Substitutions in a nanobody against a Nocardia DUF6573 protein

The target is a DUF6573 family protein from Nocardia, possibly one domain of it: MFENAEVIHSYTRAQAIAEGFLFDVTEAARAEQFRLPVALAPHAYAEAIDYDDNTDAHTARITAVLSAARAAIRDLPESAYRGEFQIDRGEGDAEPDLLTLIAHCGPSDQGEPVITIMRPADD

The starting binder is a nanobody, numbered sequentially along its chain: QVQLQESGGGLVQPGGSLRLSCAASGDISSFKATGWYRQSPGKQRELVATIESDGSTFHVYSVKGRFTISRENAKNAWYLQMNSLKPEDTGVYYCHASLGRFNASWGQGTQVTVSS

Predicted structure:
């Protein structure tokens, strides 16, 4: 019946992770009590994780982002698909350096729910 | 589907400059964001710079002050001016266009090598 139907190849979340466009943080997110896969969008990663030359801090910064996102999601109604939160890039120093991010829950490649952390401007 | 092609890569000494160009096969005026990524051997592809349709730019920390992204909608093209190049800038540079959330097109890449 549909032998001549054209299949349009679309850019998938799996491809985005494989190519480094999305940063898959699902393993770290499980430790922070997430039940869904979680990835960071590129601008969010650059501003929240990789914002100076201190690469030794990246793992702790990923944990801090996920902890803040989880706390924000916990306070949302069950029907919410989007939560806004802040992290402090000053890391406890006297001068806070606040960055606003969102956690967005939406369908992935096969319709399964996944979480993407991004800047509000990237939503 | 829009096709993207990079040009301008090559071998350059530390401290040198290169200008990368990305040509799109179609109209880019409706693209929300266009940009450049790079991939060094053994590392994941990483963001370098983006420029949005409204002219807003973003440059990652490691290239701020050295690299400048620009965009010419009338020519369906965008550019990366790379100054004060360092060996750490060595990698394959990919142009990138965002058509929507997680809907993107990539070029095939151009090699930039910074070596003494």
């Amino acid at each position: 019946m549909f032998e001549n139907a054209e299949v349009i190849h679309s850019y998938t979340r799996a491809q985005a992770i494989a190519e480094g466009f999305l940063f898959d943080v699902t393993e770290a997110a499980r430790a922070e009590q997430f039940r869904l896969p979680v990835a960071l969008a590129p601008h969010a990663y650059a501003e929240a994780i990789d914002y100076d030359d201190n690469t030794d801090a990246h793992t702790a910064r990923i944990t801090a982002v996920l902890s803040a996102a989880r706390a924000a999601i916990r306070d949302l109604p069950e029907s919410a698909y989007r939560g806004e939160f802040q992290i402090d890039r000053g890391e406890g120093d006297a001068e806070p350096d606040l960055l606003t991010l969102i956690a967005h829950c939406g369908p992935s490649d096969q319709g399964e729910p996944v979480i993407t952390i991004m800047r509000p401007a990237d939503d | 589907q829009v096709q993207l092609q990079e040009s301008g890569g090559g071998l350059v000494q530390p401290g040198g400059s290169l200008r990368l160009s990305c040509a799109a096969s179609g109209d880019i005026s409706s693209f929300k964001a266009t940009g450049w990524y790079r991939q060094s051997p053994g590392k994941q592809r990483e963001l370098v710079a983006t420029i949005e349709s409204d002219g807003s730019t973003f440059h990652v920390y490691s290239v701020k002050g050295r690299f400048t992204i620009s965009r010419e909608n009338a020519k369906n093209a965008w550019y990366l001016q790379m100054n004060s190049l360092k060996p750490e800038d060595t990698g394959v540079y990919y142009c990138h266009a965002s058509l929507g959330r997680f809907n993107a097109s990539w070029g095939q890449g151009t090699q930039v090598t910074v070596s003494s």

All structures and outcomes here reflect how a structure prediction model sees the interface, and none comes from an experiment.

K32R+F58G is predicted to make binding much weaker than in the starting design, our first reference. There, the binder's K32 in CDR1 hydrogen-bonds to the backbone of target A121, and F58 in CDR2 rests on target helix residues H43, A46 and E47. The mutant cannot be placed reliably. Arginine keeps the charge at 32 while glycine removes the whole ring at 58, so the latter is the likelier culprit, though neither is tested alone.

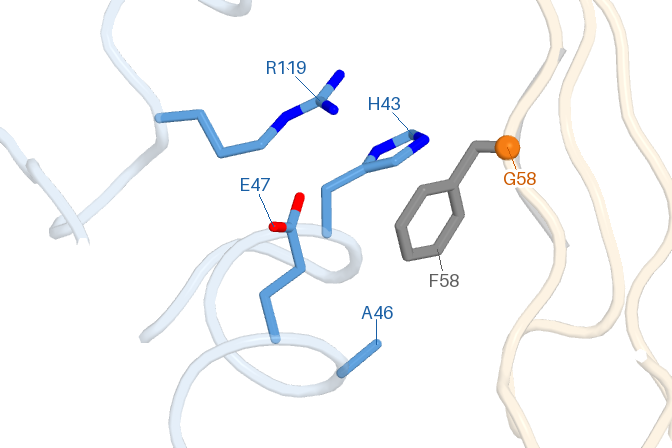
F58G near target H43, A46, E47 and R119, with the mutant laid onto the earlier pose, the old side chain gray, the new orange and the target blue. Here and below, any dashes link polar atoms that lie close in one sampled model; the discussion ignores those that don't recur across predictions.

R101K+A104S appears detrimental to predicted binding. In the reference's CDR3, R101 lies against target H104, hydrogen-bonds to it and forms a salt bridge with target D123, while the binder's A104 contacts target Y11. The mutant's position is uncertain. Lysine may be a poor stand-in for arginine's flat guanidinium group, but the serine could also contribute.

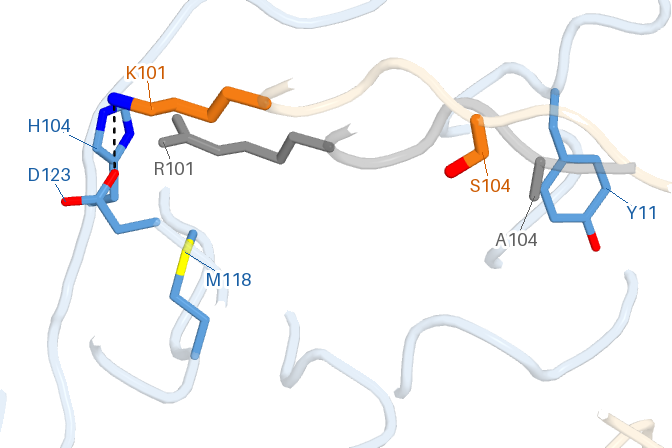
R101K+A104S with target Y11, H104, M118 and D123.

After H96R+R101E, the modelled interface is plausibly far less stable, and no dependable pose emerges. Both substitutions lie in CDR3. The binder's H96 had leaned on target F21, a nonpolar partner ill suited to a full charge. Glutamate at 101 would turn the attraction to target D123 into repulsion. Either could explain the loss.

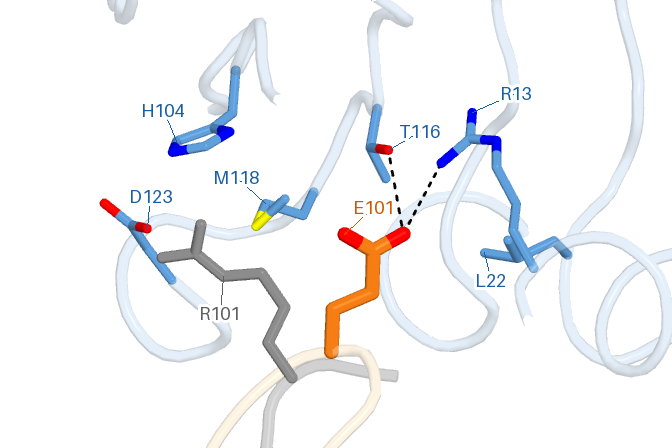
R101E with target R13, H104, M118 and D123.

The R101L+F102L variant is predicted to bind the target much better, and it becomes the reference. L101 gives up target H104 and D123 for nonpolar contact with target F21 and L22. Where the binder's F102 only grazed the surface, L102 settles against target R13 and F21 and makes a backbone hydrogen bond with target Y11. The pose shifts: binder Q1 and A104 engage target H9, binder Q44 bonds to the backbone of target A18, and binder H96 loses its hold on F21. The leucines probably let CDR3 fit this hydrophobic patch more closely, but they must share the credit.

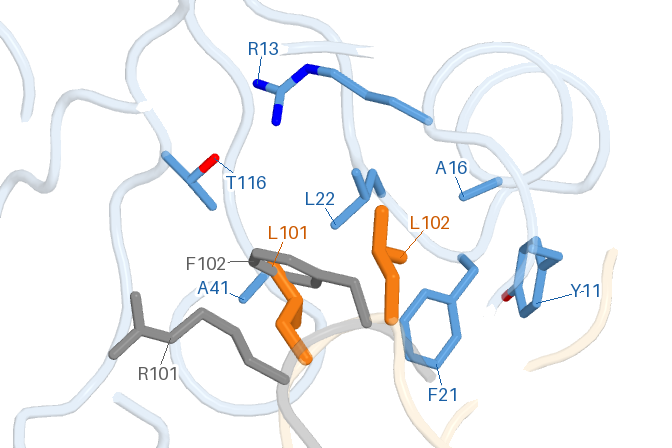
R101L+F102L with target Y11, R13, A16, F21 and L22.

In the S30I variant, the computed bond with the target is stronger than in the reference. Neither serine nor isoleucine at this CDR1 position makes lasting contact with the target, so the contacts do not explain the gain. An effect on loop shape is conceivable. S30I is carried forward into the new reference.

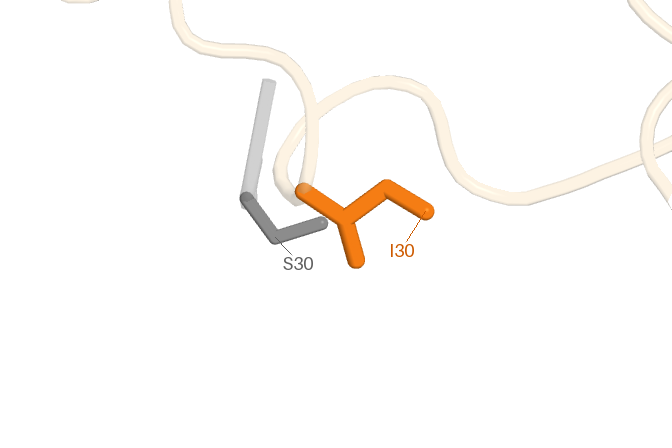
S30I, with no target residue close enough to be drawn.

L102D+A104H is expected to make binding much weaker. The binder's L102 had rested on target R13 and F21, and its A104 had brushed target I8. Neither replacement keeps a contact, the pose moves, and binder L101 trades target L22 for M118. Aspartate might seem a natural partner for R13, but no salt bridge forms, and shedding water from a carboxylate beside F21 would be costly.

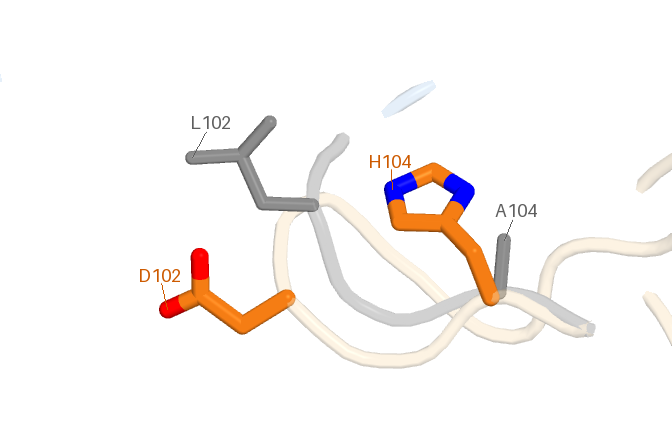
L102D+A104H, with the old binder laid onto the new pose and no target residue near enough to show.

L102K+N103D appears strongly detrimental to predicted binding, and the mutant finds no trustworthy placement. The binder's N103 had no regular partner, so the evident sacrifice is L102's contact with target R13 and F21. Lysine would bring a positive charge close to R13, although the new aspartate may also disturb the loop.

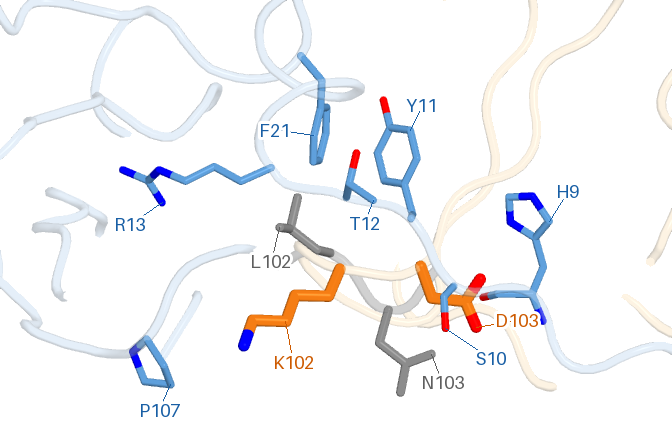
L102K+N103D with target H9, Y11, R13 and F21.

With F58Q+L101Y, the modelled interface is plausibly far less stable. The binder's Q58 keeps target H43 but loses A46 and E47. Its Y101 hydrogen-bonds to target R13 and retains target T116, but lets go of F21 and L22. Binder R45 gains a salt bridge to target E19, and binder T50 a hydrogen bond to H43. These polar gains apparently cannot repay the lost packing.

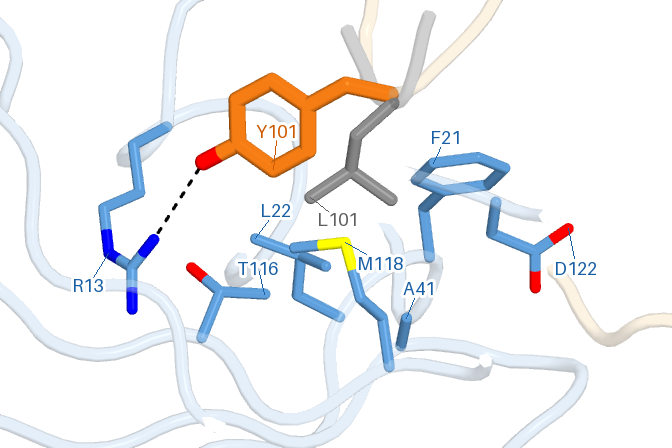
L101Y with target R13, F21, L22 and T116.

The E52R+L101F variant is predicted to bind the target about as well, so the reference stays. In CDR2, E52's salt bridge with target R119 gives way to one between R52 and target D122, along with contact at target A121. With both charges nearby, either sign can find a partner. The binder's F101 keeps target L22 and T116 but loses F21. The substitutions may each be neutral, or they may cancel.

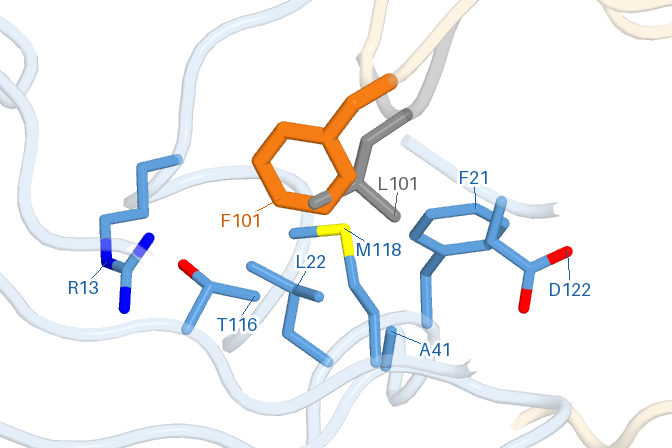
L101F with target F21, L22, T116 and M118.

In the L101W+N103R variant, the computed bond is much weaker than in the reference. The binder's W101 holds none of leucine's partners, target F21, L22 and T116, and its R103 only skims target I8, H9 and S10. Binder L99 and S105 pick up target I8 and V7, but framework Y37 leaves target P42 and R45 loses its backbone bond to target E19. Two bulky residues together may force CDR3 into a less suitable shape.

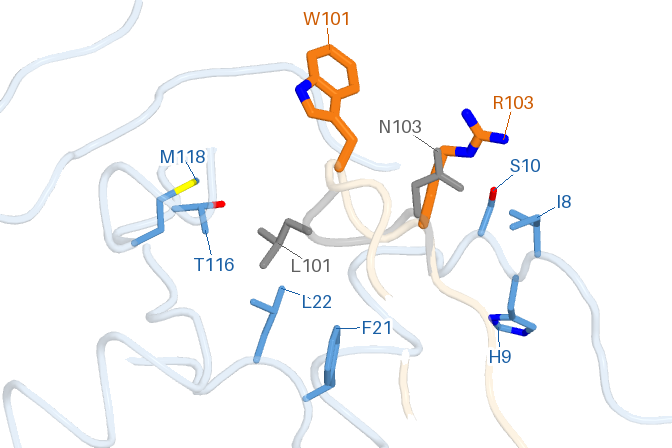
L101W+N103R with target I8, H9, S10, F21 and L22.

N103P+A104S is predicted to make binding little different, and it is not kept. The binder's P103 lightly meets target Y11 and F21, where asparagine made no contact, and S104 brushes target I8 as alanine did. Binder L101 and L102 lose target L22 and R13 respectively, while binder K32 and T50 gain hydrogen bonds to target A121 and H43. Gains and losses seem to balance.

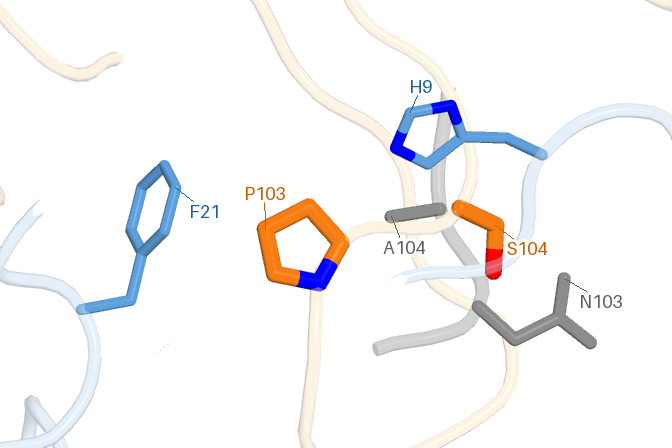
N103P+A104S with target H9 and F21, the old binder laid onto the new pose.

L102S appears detrimental to predicted binding, and here a single substitution isolates the position. The binder's serine only grazes target Y11, where leucine lay against target R13 and F21. Binder L101 also loses target L22, and binder R45 its backbone bond to target E19, though K32 and T50 gain hydrogen bonds. Serine is probably too small and polar to fill this site.

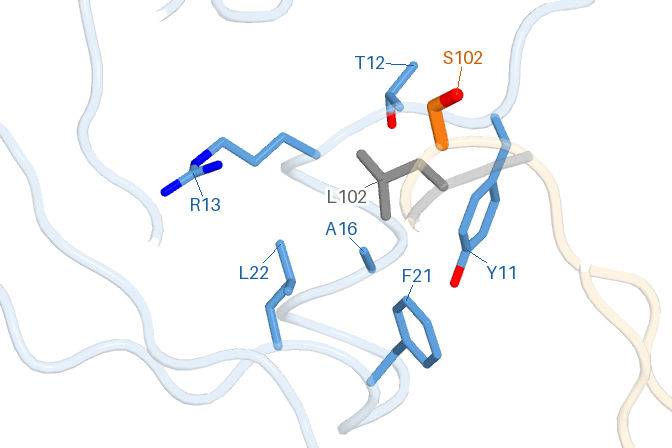
L102S with target Y11, R13, A16, F21 and L22.

After A104F, the modelled interface is plausibly less stable. Locally the change looks attractive: the binder's alanine hardly reached target I8, whereas phenylalanine nestles against target Y11 and F21 and makes a backbone hydrogen bond with target H9. Binder R45 and W106 gain contacts too. However, framework Y37 and Q44 lose target P42 and G20, and R45 loses its backbone bond to target E19. The ring may win its place by displacing the framework.

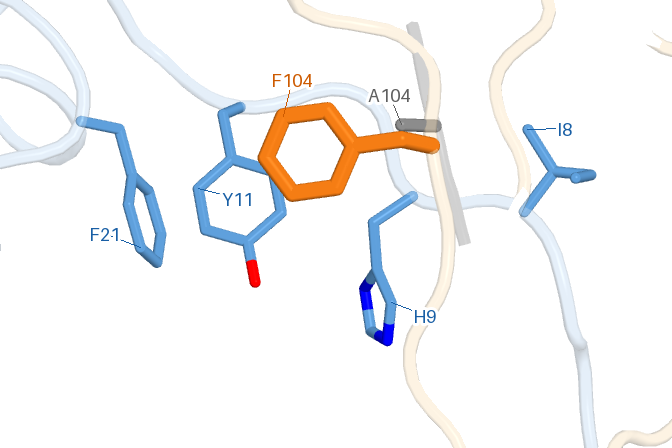
A104F with target I8, H9, Y11 and F21.

The F58W+L101P variant is predicted to bind the target much worse, with no reliable pose. Tryptophan may be too large for the spot that the binder's F58 occupies on target H43, A46 and E47. Proline at 101 restricts the CDR3 backbone and lacks leucine's reach toward target F21, L22 and T116. We cannot separate the two effects.

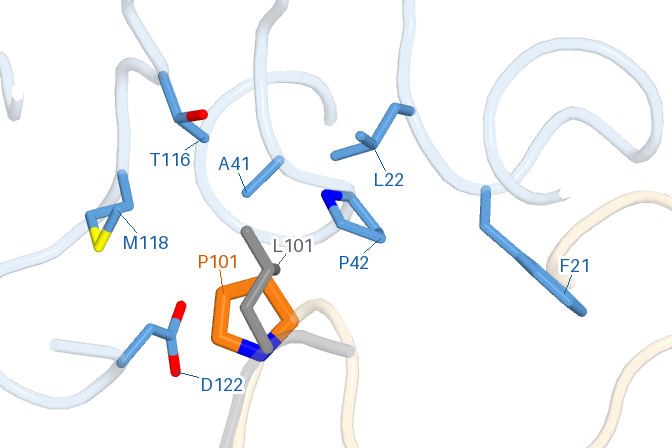
L101P with target F21, L22, T116 and M118.

In the H96Q+L101F variant, the computed bond is weaker than in the reference. The binder's H96 had a faint contact with target F21, which glutamine loses. Its F101 also leaves F21, lying instead on target L22, T116 and M118, and binder A23 gains target F2. L101F was tolerated alongside E52R, so suspicion falls on H96Q, unless E52R was masking a cost.

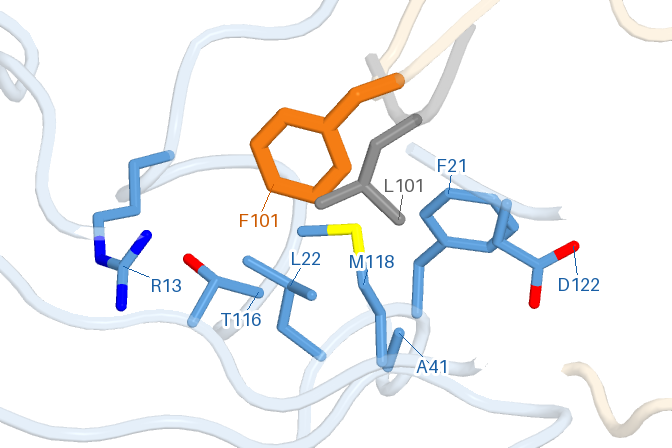
L101F with target F21, L22, T116 and M118.

L102P is expected to make binding weaker. The binder's proline keeps target R13 but loses F21, and neighboring L101 loses target L22. New polar links from binder R45 to target E19 and binder T50 to target H43 do not compensate. Proline is nonpolar but short and has no backbone NH, so the site seems to require shape as well as hydrophobicity.

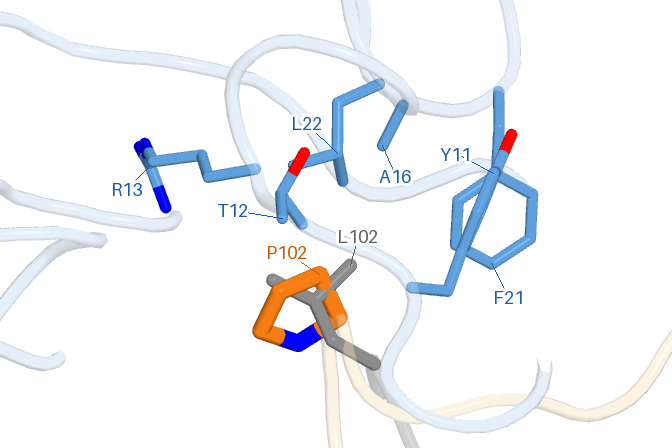
L102P with target Y11, R13, F21 and L22.

A33E+L101R appears beneficial to predicted binding, and the mutant becomes the reference. In CDR1, A33 had no target partner, whereas E33 hydrogen-bonds to target H43 and forms a salt bridge with target R119, despite the like charge of target D122 nearby. The restored R101 leaves target F21, L22 and T116 and returns to target H104 and D123. Binder T50 also bonds to H43. Complementary charges plausibly drive the gain, though neither substitution is isolated.

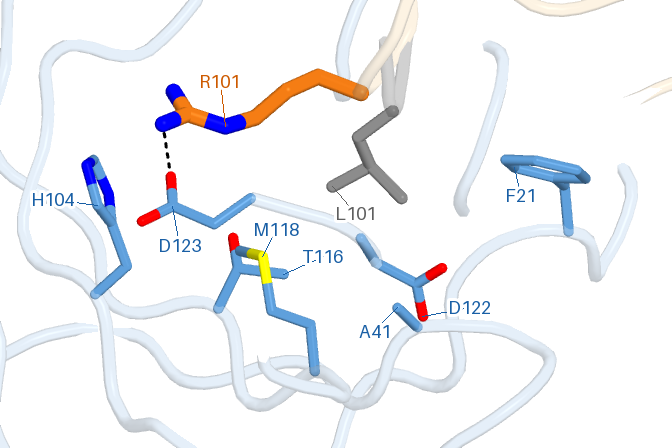
L101R with target F21, H104, T116, D122 and D123.

With R101W+L102F, the modelled interface is plausibly less stable. The binder's W101 covers target L22, T116 and M118 but gives up target H104 and the salt bridge to D123. In the reference, L102 makes a backbone bond with target Y11 and sits among target Y11, R13, A16, F21 and L22, while F102 merely brushes Y11 and R13. Binder W106 also loses its packing against Y11. As in the starting design, phenylalanine seems to fit poorly here.

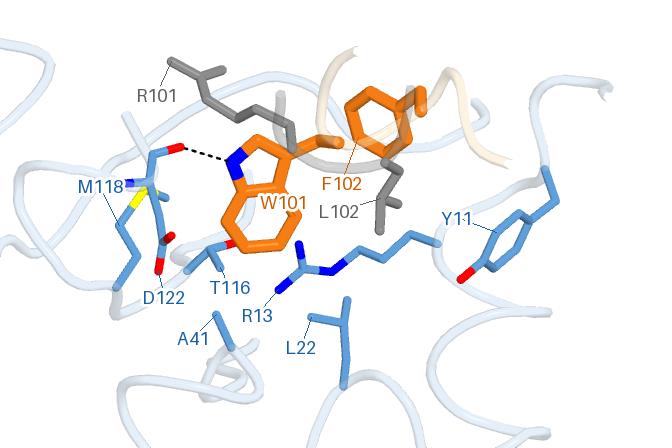
R101W+L102F with target Y11, R13, L22, T116 and M118.

The best design overall carries S30I+A33E+F102L, with arginine back at 101. It is predicted to bind much better than the starting design, through a confidently modelled interface.

Its sequence is: QVQLQESGGGLVQPGGSLRLSCAASGDISIFKETGWYRQSPGKQRELVATIESDGSTFHVYSVKGRFTISRENAKNAWYLQMNSLKPEDTGVYYCHASLGRLNASWGQGTQVTVSS

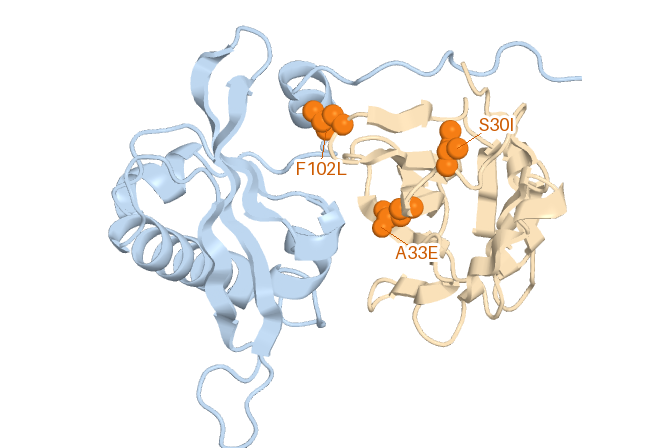
The final complex, with the target pale blue, the binder pale orange and the side chains that differ from the start as orange spheres.

The predictions favor, most clearly, a leucine at binder position 102, filling the patch formed by target Y11, R13, A16, F21 and L22. Every mutant that replaces it fares worse, although only serine and proline are tested alone. At binder 101, both leucine on the nonpolar surface and arginine reaching target H104 and D123 feature in improved designs, while aromatic residues never do.

Around target H43, the predictions favor keeping binder F58 against the helix, with T50 and E33 as hydrogen-bond partners and with E33 and E52 pairing with target R119. Binder I30 is favored for reasons the contacts do not reveal.

The binder's framework carries much of the remaining interface: Y37 on target F21 and P42, Q44 and R45 along target A18 to G20, Y61 on target Y51 to D53, and W106 on target Y11 and F21. The predictions argue against a charged, short or aromatic residue at binder 102, and against bulk at binder 103 or 104, where new local contacts can come at the expense of these framework contacts.